# A helical minibinder against a Psychroflexus IPExxxVDY family protein

The binder covers one face of a helix on this IPExxxVDY family protein from Psychroflexus, along with flanking loops and a little of a strand. Histidine, arginine and tyrosine side chains dominate the patch, offering flat surfaces for packing amid polar groups.

Target sequence: MKKKKICLSDFDIYDYKLIGIHSQLEPHRIAYLINSKLDISFNRMEKDLDLKLTSKIVSFPIFEYFNQEWDTKSFLICNKVNDHYIDVPSSNLFTEEDLVQVEYLLKDHKQVDYLMKINDELNIFNPQIIIDKLSSIKQISMAYAIESKKIKYPEHLILE

Starting binder: MSERLRRLLENPRLRNTFDYIVEQDGVPEGLRLYNQFLDSDDEDDQIGFFYFFLKNYYGLTYEEAERIINQ

Co-folded model of the target and the binder:
Amino acid sequence: MKKKKICLSDFDIYDYKLIGIHSQLEPHRIAYLINSKLDISFNRMEKDLDLKLTSKIVSFPIFEYFNQEWDTKSFLICNKVNDHYIDVPSSNLFTEEDLVQVEYLLKDHKQVDYLMKINDELNIFNPQIIIDKLSSIKQISMAYAIESKKIKYPEHLILE
Amino acid sequence: MSERLRRLLENPRLRNTFDYIVEQDGVPEGLRLYNQFLDSDDEDDQIGFFYFFLKNYYGLTYEEAERIINQ
């Protein structure tokens, strides 16, 4: 019996499903509503998802849940954060709009407010079941599958 | 919108939570959070959310959240 060759890049390509979510709700409110509608228990992780940029580290709120029915871990991740990290000079060269910097986890998907990442090492999970339930929440305007091969920086989604 | 917020804060359990958030992070943050469910009339949803929020945003235990909400 031959063993199939398995490498790290194969796991990165096929080991999760990703759902993009559009909502104006703040992270804790949307996590609570998703928990209620899906009958699951996302909880805030003690450590945020850190992304190292050129001169700074940006932290994205992230929630986790282990689904015993599917024997898999799932994550709800903020794709956007308001960065008040930069001090504003006392000069009048800036406006209020210049004081807020928005940072994105996936810059190629700036329209996405939240990402649900569902581990799926066997590539058997159908995300449409979750998408249908998410779409029934009136505060979620859109929910859809994002193909992992269409993400420009998939390394930003590597979680522990 | 201010009328709906005022009606929410007539409920002591919701007001206690609002006062805690204001004490920790100020009035703008309290208002931002409360605006997230102004279109909900379900008290169980509102209170359930605040237990979740106190745990997940402020790191409180259930007993600490219970004392805040029901004081």
């Amino acid at each position: 019996m031959k063993k199939k060759k398995i490498c790290l890049s194969d796991f990165d390509i096929y080991d999760y499903k990703l759902i993009g979510i559009h909502s104006q709700l703040e992270p804790h409110r949307i996590a609570y509503l998703i928990n209620s509608k899906l009958d699951i228990s996302f909880n805030r992780m003690e450590k945020d998802l850190d992304l190292k940029l050129t001169s700074k580290i940006v932290s994205f709120p992230i929630f986790e849940y282990f689904n015993q029915e599917w024997d898999t871990k799932s994550f709800l991740i903020c794709n956007k954060v308001n960065d008040h990290y930069i001090d504003v000079p006392s000069s009048n060269l800036f406006t209020e709009e210049d004081l807020v910097q928005v940072e994105y986890l996936l810059k190629d998907h700036k329209q996405v407010d939240y990402l649900m990442k569902i581990n799926d090492e066997l590539n058997i999970f159908n995300p449409q079941i979750i998408i249908d339930k998410l779409s029934s929440i009136k505060q979620i305007s859109m929910a859809y599958a994002i193909e992992s091969k269409k993400i420009k920086y998939p390394e930003h989604l590597i979680l522990e | 919108m201010s009328e709906r917020l005022r009606r929410l804060l007539e409920n002591p359990r919701l007001r206690n939570t609002f006062d805690y958030i204001v004490e920790q992070d100020g009035v703008p943050e309290g208002l931002r959070l409360y605006n997230q469910f102004l279109d909900s009339d379900d008290e169980d949803d509102q209170i359930g959310f605040f237990y979740f929020f106190l745990k997940n945003y402020y790191g409180l235990t259930y007993e600490e959240a219970e004392r805040i909400i029901n004081q």

All structures and binding changes here are computed, and none has been checked by experiment.

The binder's helix 4 lays aromatic rings against target H28, R29 and Y32, while helix 3 reaches the target loop around E26. Each variant is built on and compared with the reference, the best design so far.

## The polar contacts around target R29

R32K, D45F and G48I together are expected to weaken the complex greatly. In the reference, binder D45 forms a salt bridge with target R29 and a backbone hydrogen bond to target Y32, while binder R32 and G48 only graze the surface. The variant has no reliable pose. Phenylalanine cannot keep the salt bridge, though any of the substitutions may contribute.

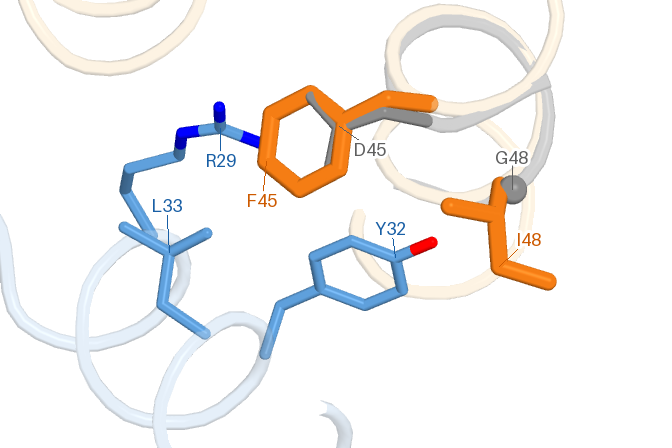
D45F and G48I overlaid on the reference pose near target R29 and Y32, with old side chains gray, new ones orange and target residues blue. Dashes in these pictures mark polar contacts in a single prediction; the text goes by what most predictions agree on, which may be fewer bonds.

My read on Q36K with D45E: probably a large loss in predicted affinity. Binder Q36 lies against target L25, E26 and R29 and hydrogen-bonds to the E26 backbone. The variant cannot be placed with confidence, but lysine may be repelled by target R29, and the longer glutamate may misalign the salt bridge.

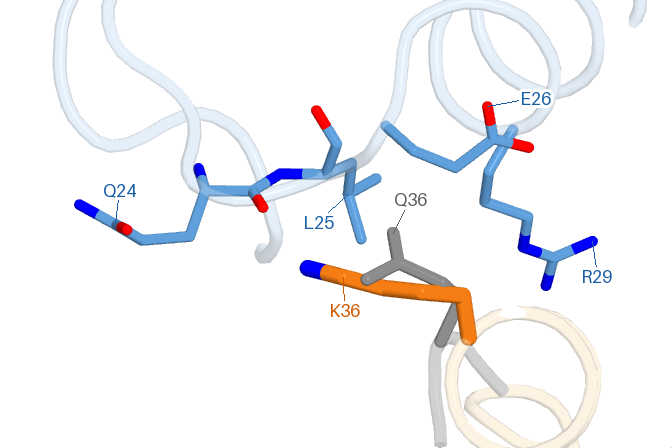
Q36K overlaid on the reference pose beside target L25, E26 and R29.

## Target H28 and the N43 loop

Basically, I21L with Y57R pushes predicted binding downward. Binder I21 makes no lasting target contact, whereas Y57 rests against target H28. Losing that ring contact is the likelier cause, although no dependable pose shows where the arginine goes.

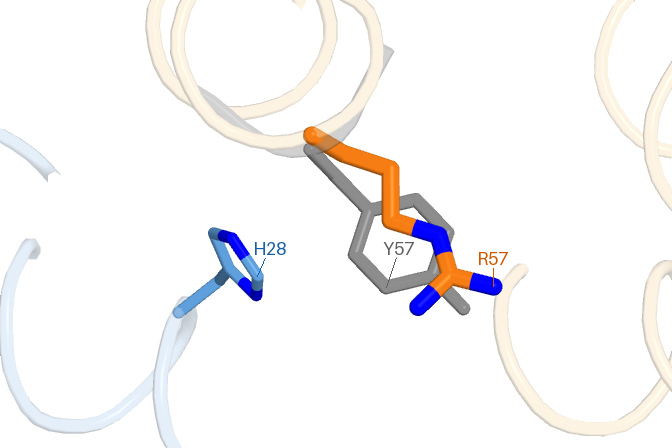
Y57R beside target H28.

As a result of D44V and F53N, computed affinity falls sharply. Binder D44 only brushes target Y32, but F53 helps enclose target H28. The variant's placement is uncertain, and I suspect a small, polar asparagine covers the histidine poorly.

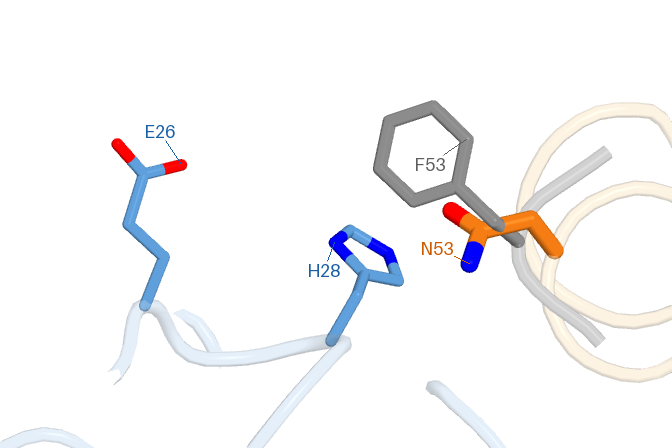
F53N near target E26 and H28.

D39Y with N56W is expected to leave the complex much weaker. Binder D39 scarcely reaches target Q139. Binder N56, however, packs against target R44 and hydrogen-bonds to target N43, to the R44 backbone and, through its own backbone, to target H28. No convincing pose emerges, plausibly because tryptophan is too bulky for that network.

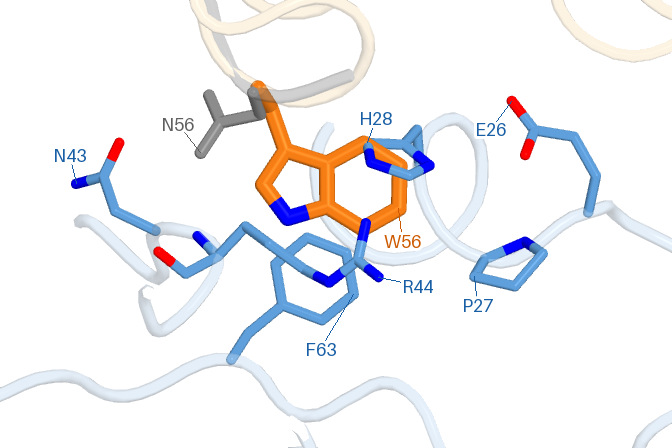
N56W overlaid on the reference pose among target H28, N43, R44 and F63.

I read P28E with K55Q as a probable gain in modelled affinity. Binder K55 hydrogen-bonds to target N43, and glutamine gives that up, while binder position 28 has no steady contact before or after. The contacts do not explain the gain. Both substitutions carry forward into the new reference.

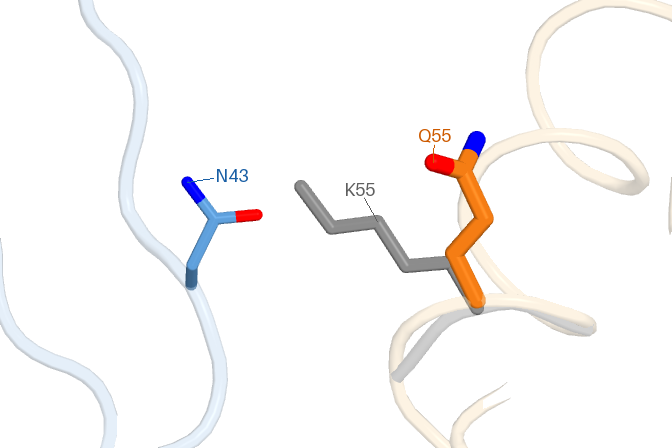
K55Q beside target N43.

## Helix 3 against the target's E26 loop

In short, Q36W with D45E drives predicted binding far down. Tryptophan still touches target E26 but loses glutamine's backbone hydrogen bond there and its packing with target L25. Binder E45 gains a backbone hydrogen bond to target Y32 but lacks the salt bridge to target R29, and binder F49 leaves target H28. Keeping the negative charge is apparently no guarantee of keeping the ion pair.

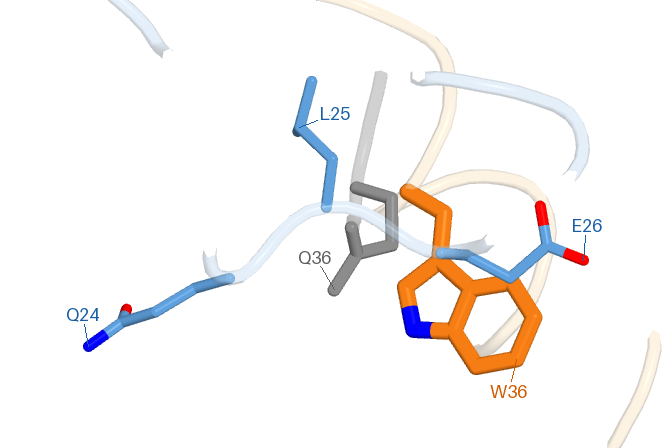
Q36W beside target Q24, L25 and E26.

With Q36Y and G48D, computed affinity drops steeply. Tyrosine likewise keeps only the packing against target E26, and binder D48 hardly meets target Y32. Binder D45 trades its salt bridge for hydrogen bonds to that tyrosine, F49 loses target H28, and N56 loses its bond to target N43. Such scattered changes suggest that helix 4 shifts.

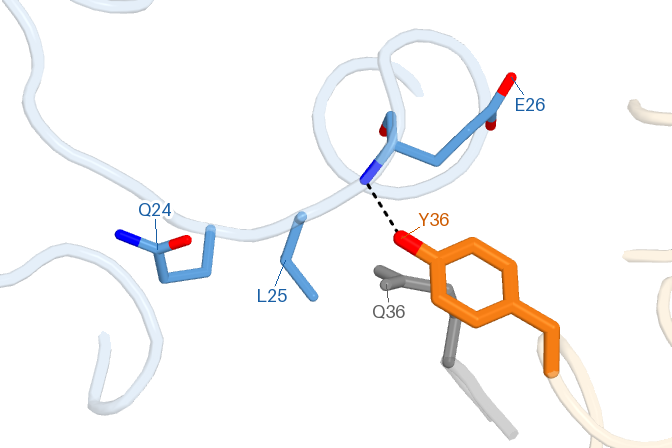
Q36Y beside target Q24, L25 and E26.

## Helix 4 across the target helix

Expect F37D with F52Q to weaken the complex severely. Binder F37 leans on target R29, and F52 nests among target H28, A31, Y32 and F63. The variant finds no trustworthy pose. Two polar replacements probably sacrifice much hydrophobic packing, and burying glutamine costs it its hydrogen bonds to water.

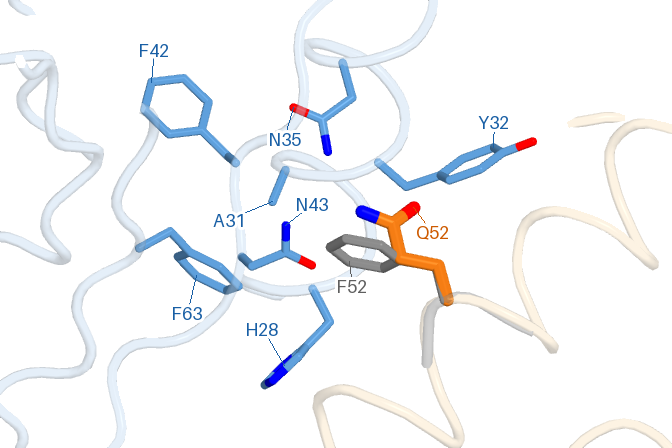
F52Q overlaid on the reference pose among target H28, A31, Y32 and F63.

My read on F50A with Q55K: probably a large gain in predicted affinity. The restored lysine regains its hydrogen bond to target N43, while binder position 50 has no steady contact either way. Binder D39 now packs against target R29, and D45 recovers its backbone bond to target Y32. Binder Q36 releases target L25 and moves its hydrogen bond from the backbone of target E26 to that of R29. Removing the ring may let the helices settle differently, but the two effects are not separated. This variant becomes the reference.

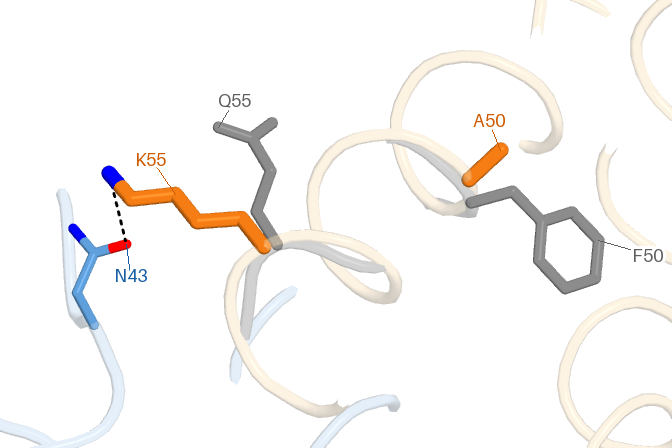
Q55K and F50A, shown with target N43.

Essentially, D39M, F52L and Y57S send modelled binding sharply downward. Binder D39 by now forms a salt bridge with target R29 and a hydrogen bond with target Q139, which methionine is ill suited to replace. Leucine offers less surface to the pocket around binder F52, and serine has no ring for target H28. Without a credible pose, these remain inferences.

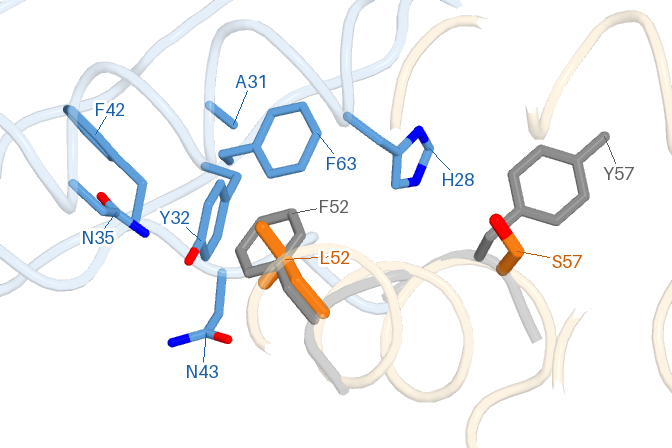
F52L and Y57S overlaid on the reference pose near target H28, A31, Y32 and F63.

As a result of F52D, K55L and Y57F, predicted affinity decreases greatly. Aspartate would put a charge in the largely nonpolar pocket, and leucine's side chain cannot hydrogen-bond to target N43. Phenylalanine keeps a ring for target H28 and looks the mildest change, but it is not tested alone, and the pose is unresolved.

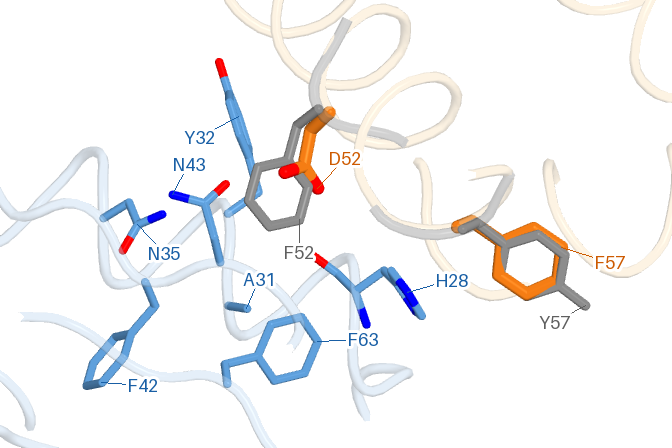
F52D and Y57F overlaid on the reference pose near target H28, A31, Y32 and F63.

## Helices 3 and 4 together

Q36K, D44E and F49R are expected to weaken the complex substantially. Binder F49 spans target H28, R29 and Y32, binder Q36 contacts target E26 and R29, and binder D44 is peripheral. The variant cannot be positioned reliably. Two new positive charges near target R29, along with the lost ring, seem the likely trouble.

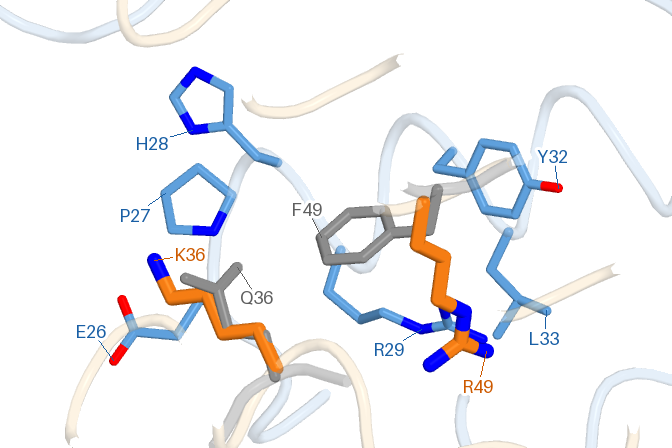
F49R and Q36K overlaid on the reference pose near target E26, H28, R29 and Y32.

I read Q36L with Y57R as probably a heavy loss in computed affinity. Leucine keeps contact with target E26 but loses glutamine's packing and hydrogen bond at target R29, and arginine only skims target H28, where tyrosine packs. Binder R32 also loses its salt bridge to target E26, and D39 lets go of target Q139, suggesting that helix 3 loosens.

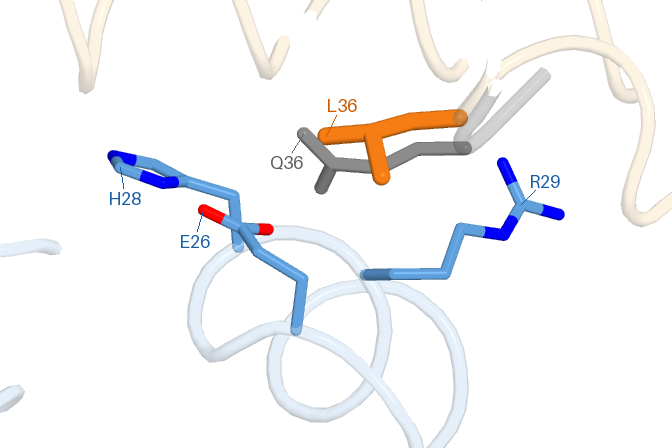
Q36L near target E26, H28 and R29.

Put simply, D39Q, F52T and N56L push predicted binding far lower. Glutamine lacks the charge to pair with target R29, threonine is small for the phenylalanine's pocket, and leucine cannot make asparagine's side-chain bonds to target N43 and R44. With no secure pose, I cannot divide the loss among them.

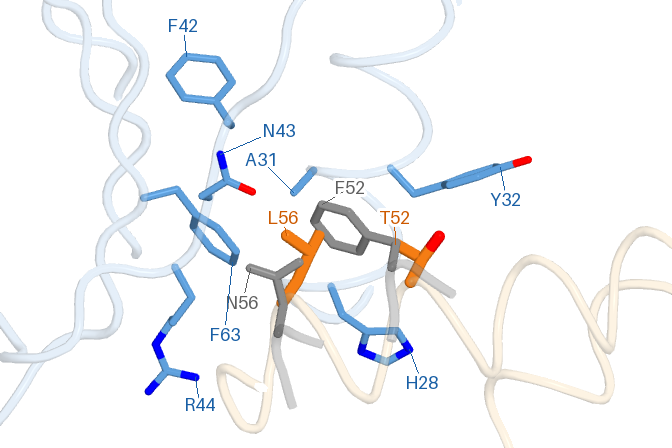
F52T and N56L near target H28, Y32, N43, R44 and F63.

With L31E, Y34A and E66D, modelled affinity increases. None of these binder positions, two on helix 3 and one on helix 5, contacts the target steadily before or after, and binder Q36 loses its hydrogen bond to the target R29 backbone. The contacts leave the gain unexplained, though an effect on the binder's own fold is possible. All three substitutions are kept.

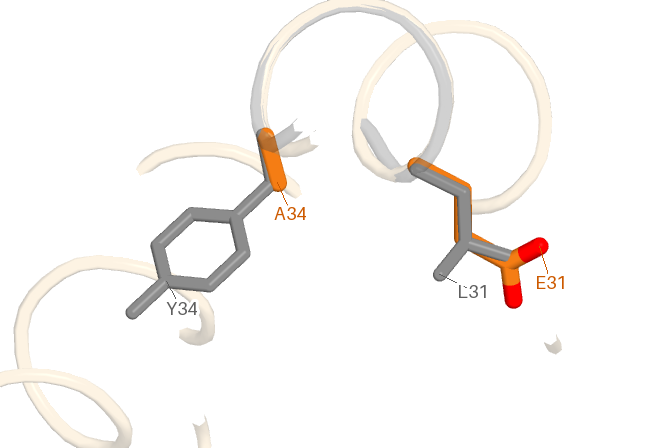
L31E and Y34A on the binder, with no target residue close enough to draw.

## What this surface wants from a binder

That last variant is the best overall, differing from the start by P28E, L31E, Y34A, F50A and E66D. It is predicted to bind far better than the start, with a confidently modelled interface.

Final binder: MSERLRRLLENPRLRNTFDYIVEQDGVEEGERLANQFLDSDDEDDQIGFAYFFLKNYYGLTYEEADRIINQ

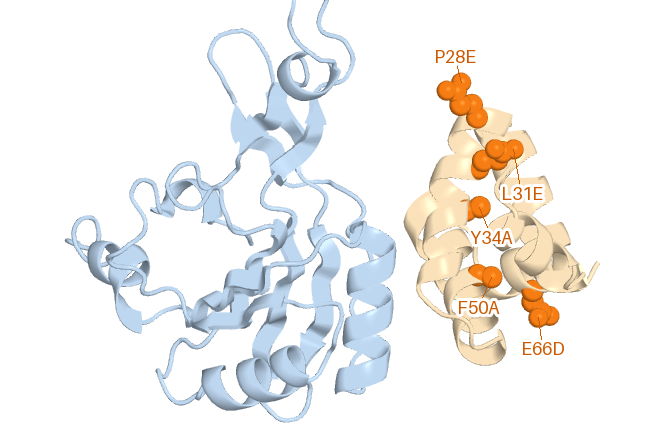
The whole final complex, with the target pale blue, the binder pale orange and side chains that differ from the start as orange spheres.

The predictions favor an aromatic core on binder helix 4: F52 among target H28, A31, Y32 and F63, F49 across target H28, R29 and Y32, and F53 and Y57 against target H28. Around it they favor compact polar side chains, with binder D39 and D45 pairing with target R29, N56 bonding to target N43 and R44, and Q36 resting on target E26. At the rim, binder R32 reaches target E26 and K55 reaches target N43, although one variant improves without that lysine.

They disfavor variants that shrink the core rings or make them polar, bring positive charge toward target R29, or replace binder Q36 or N56 with aromatic or aliphatic groups. Because substitutions always come in groups, these preferences are inferred. All five retained changes lack steady target contacts, so the predictions favor preserving the contact residues and tuning the scaffold behind them.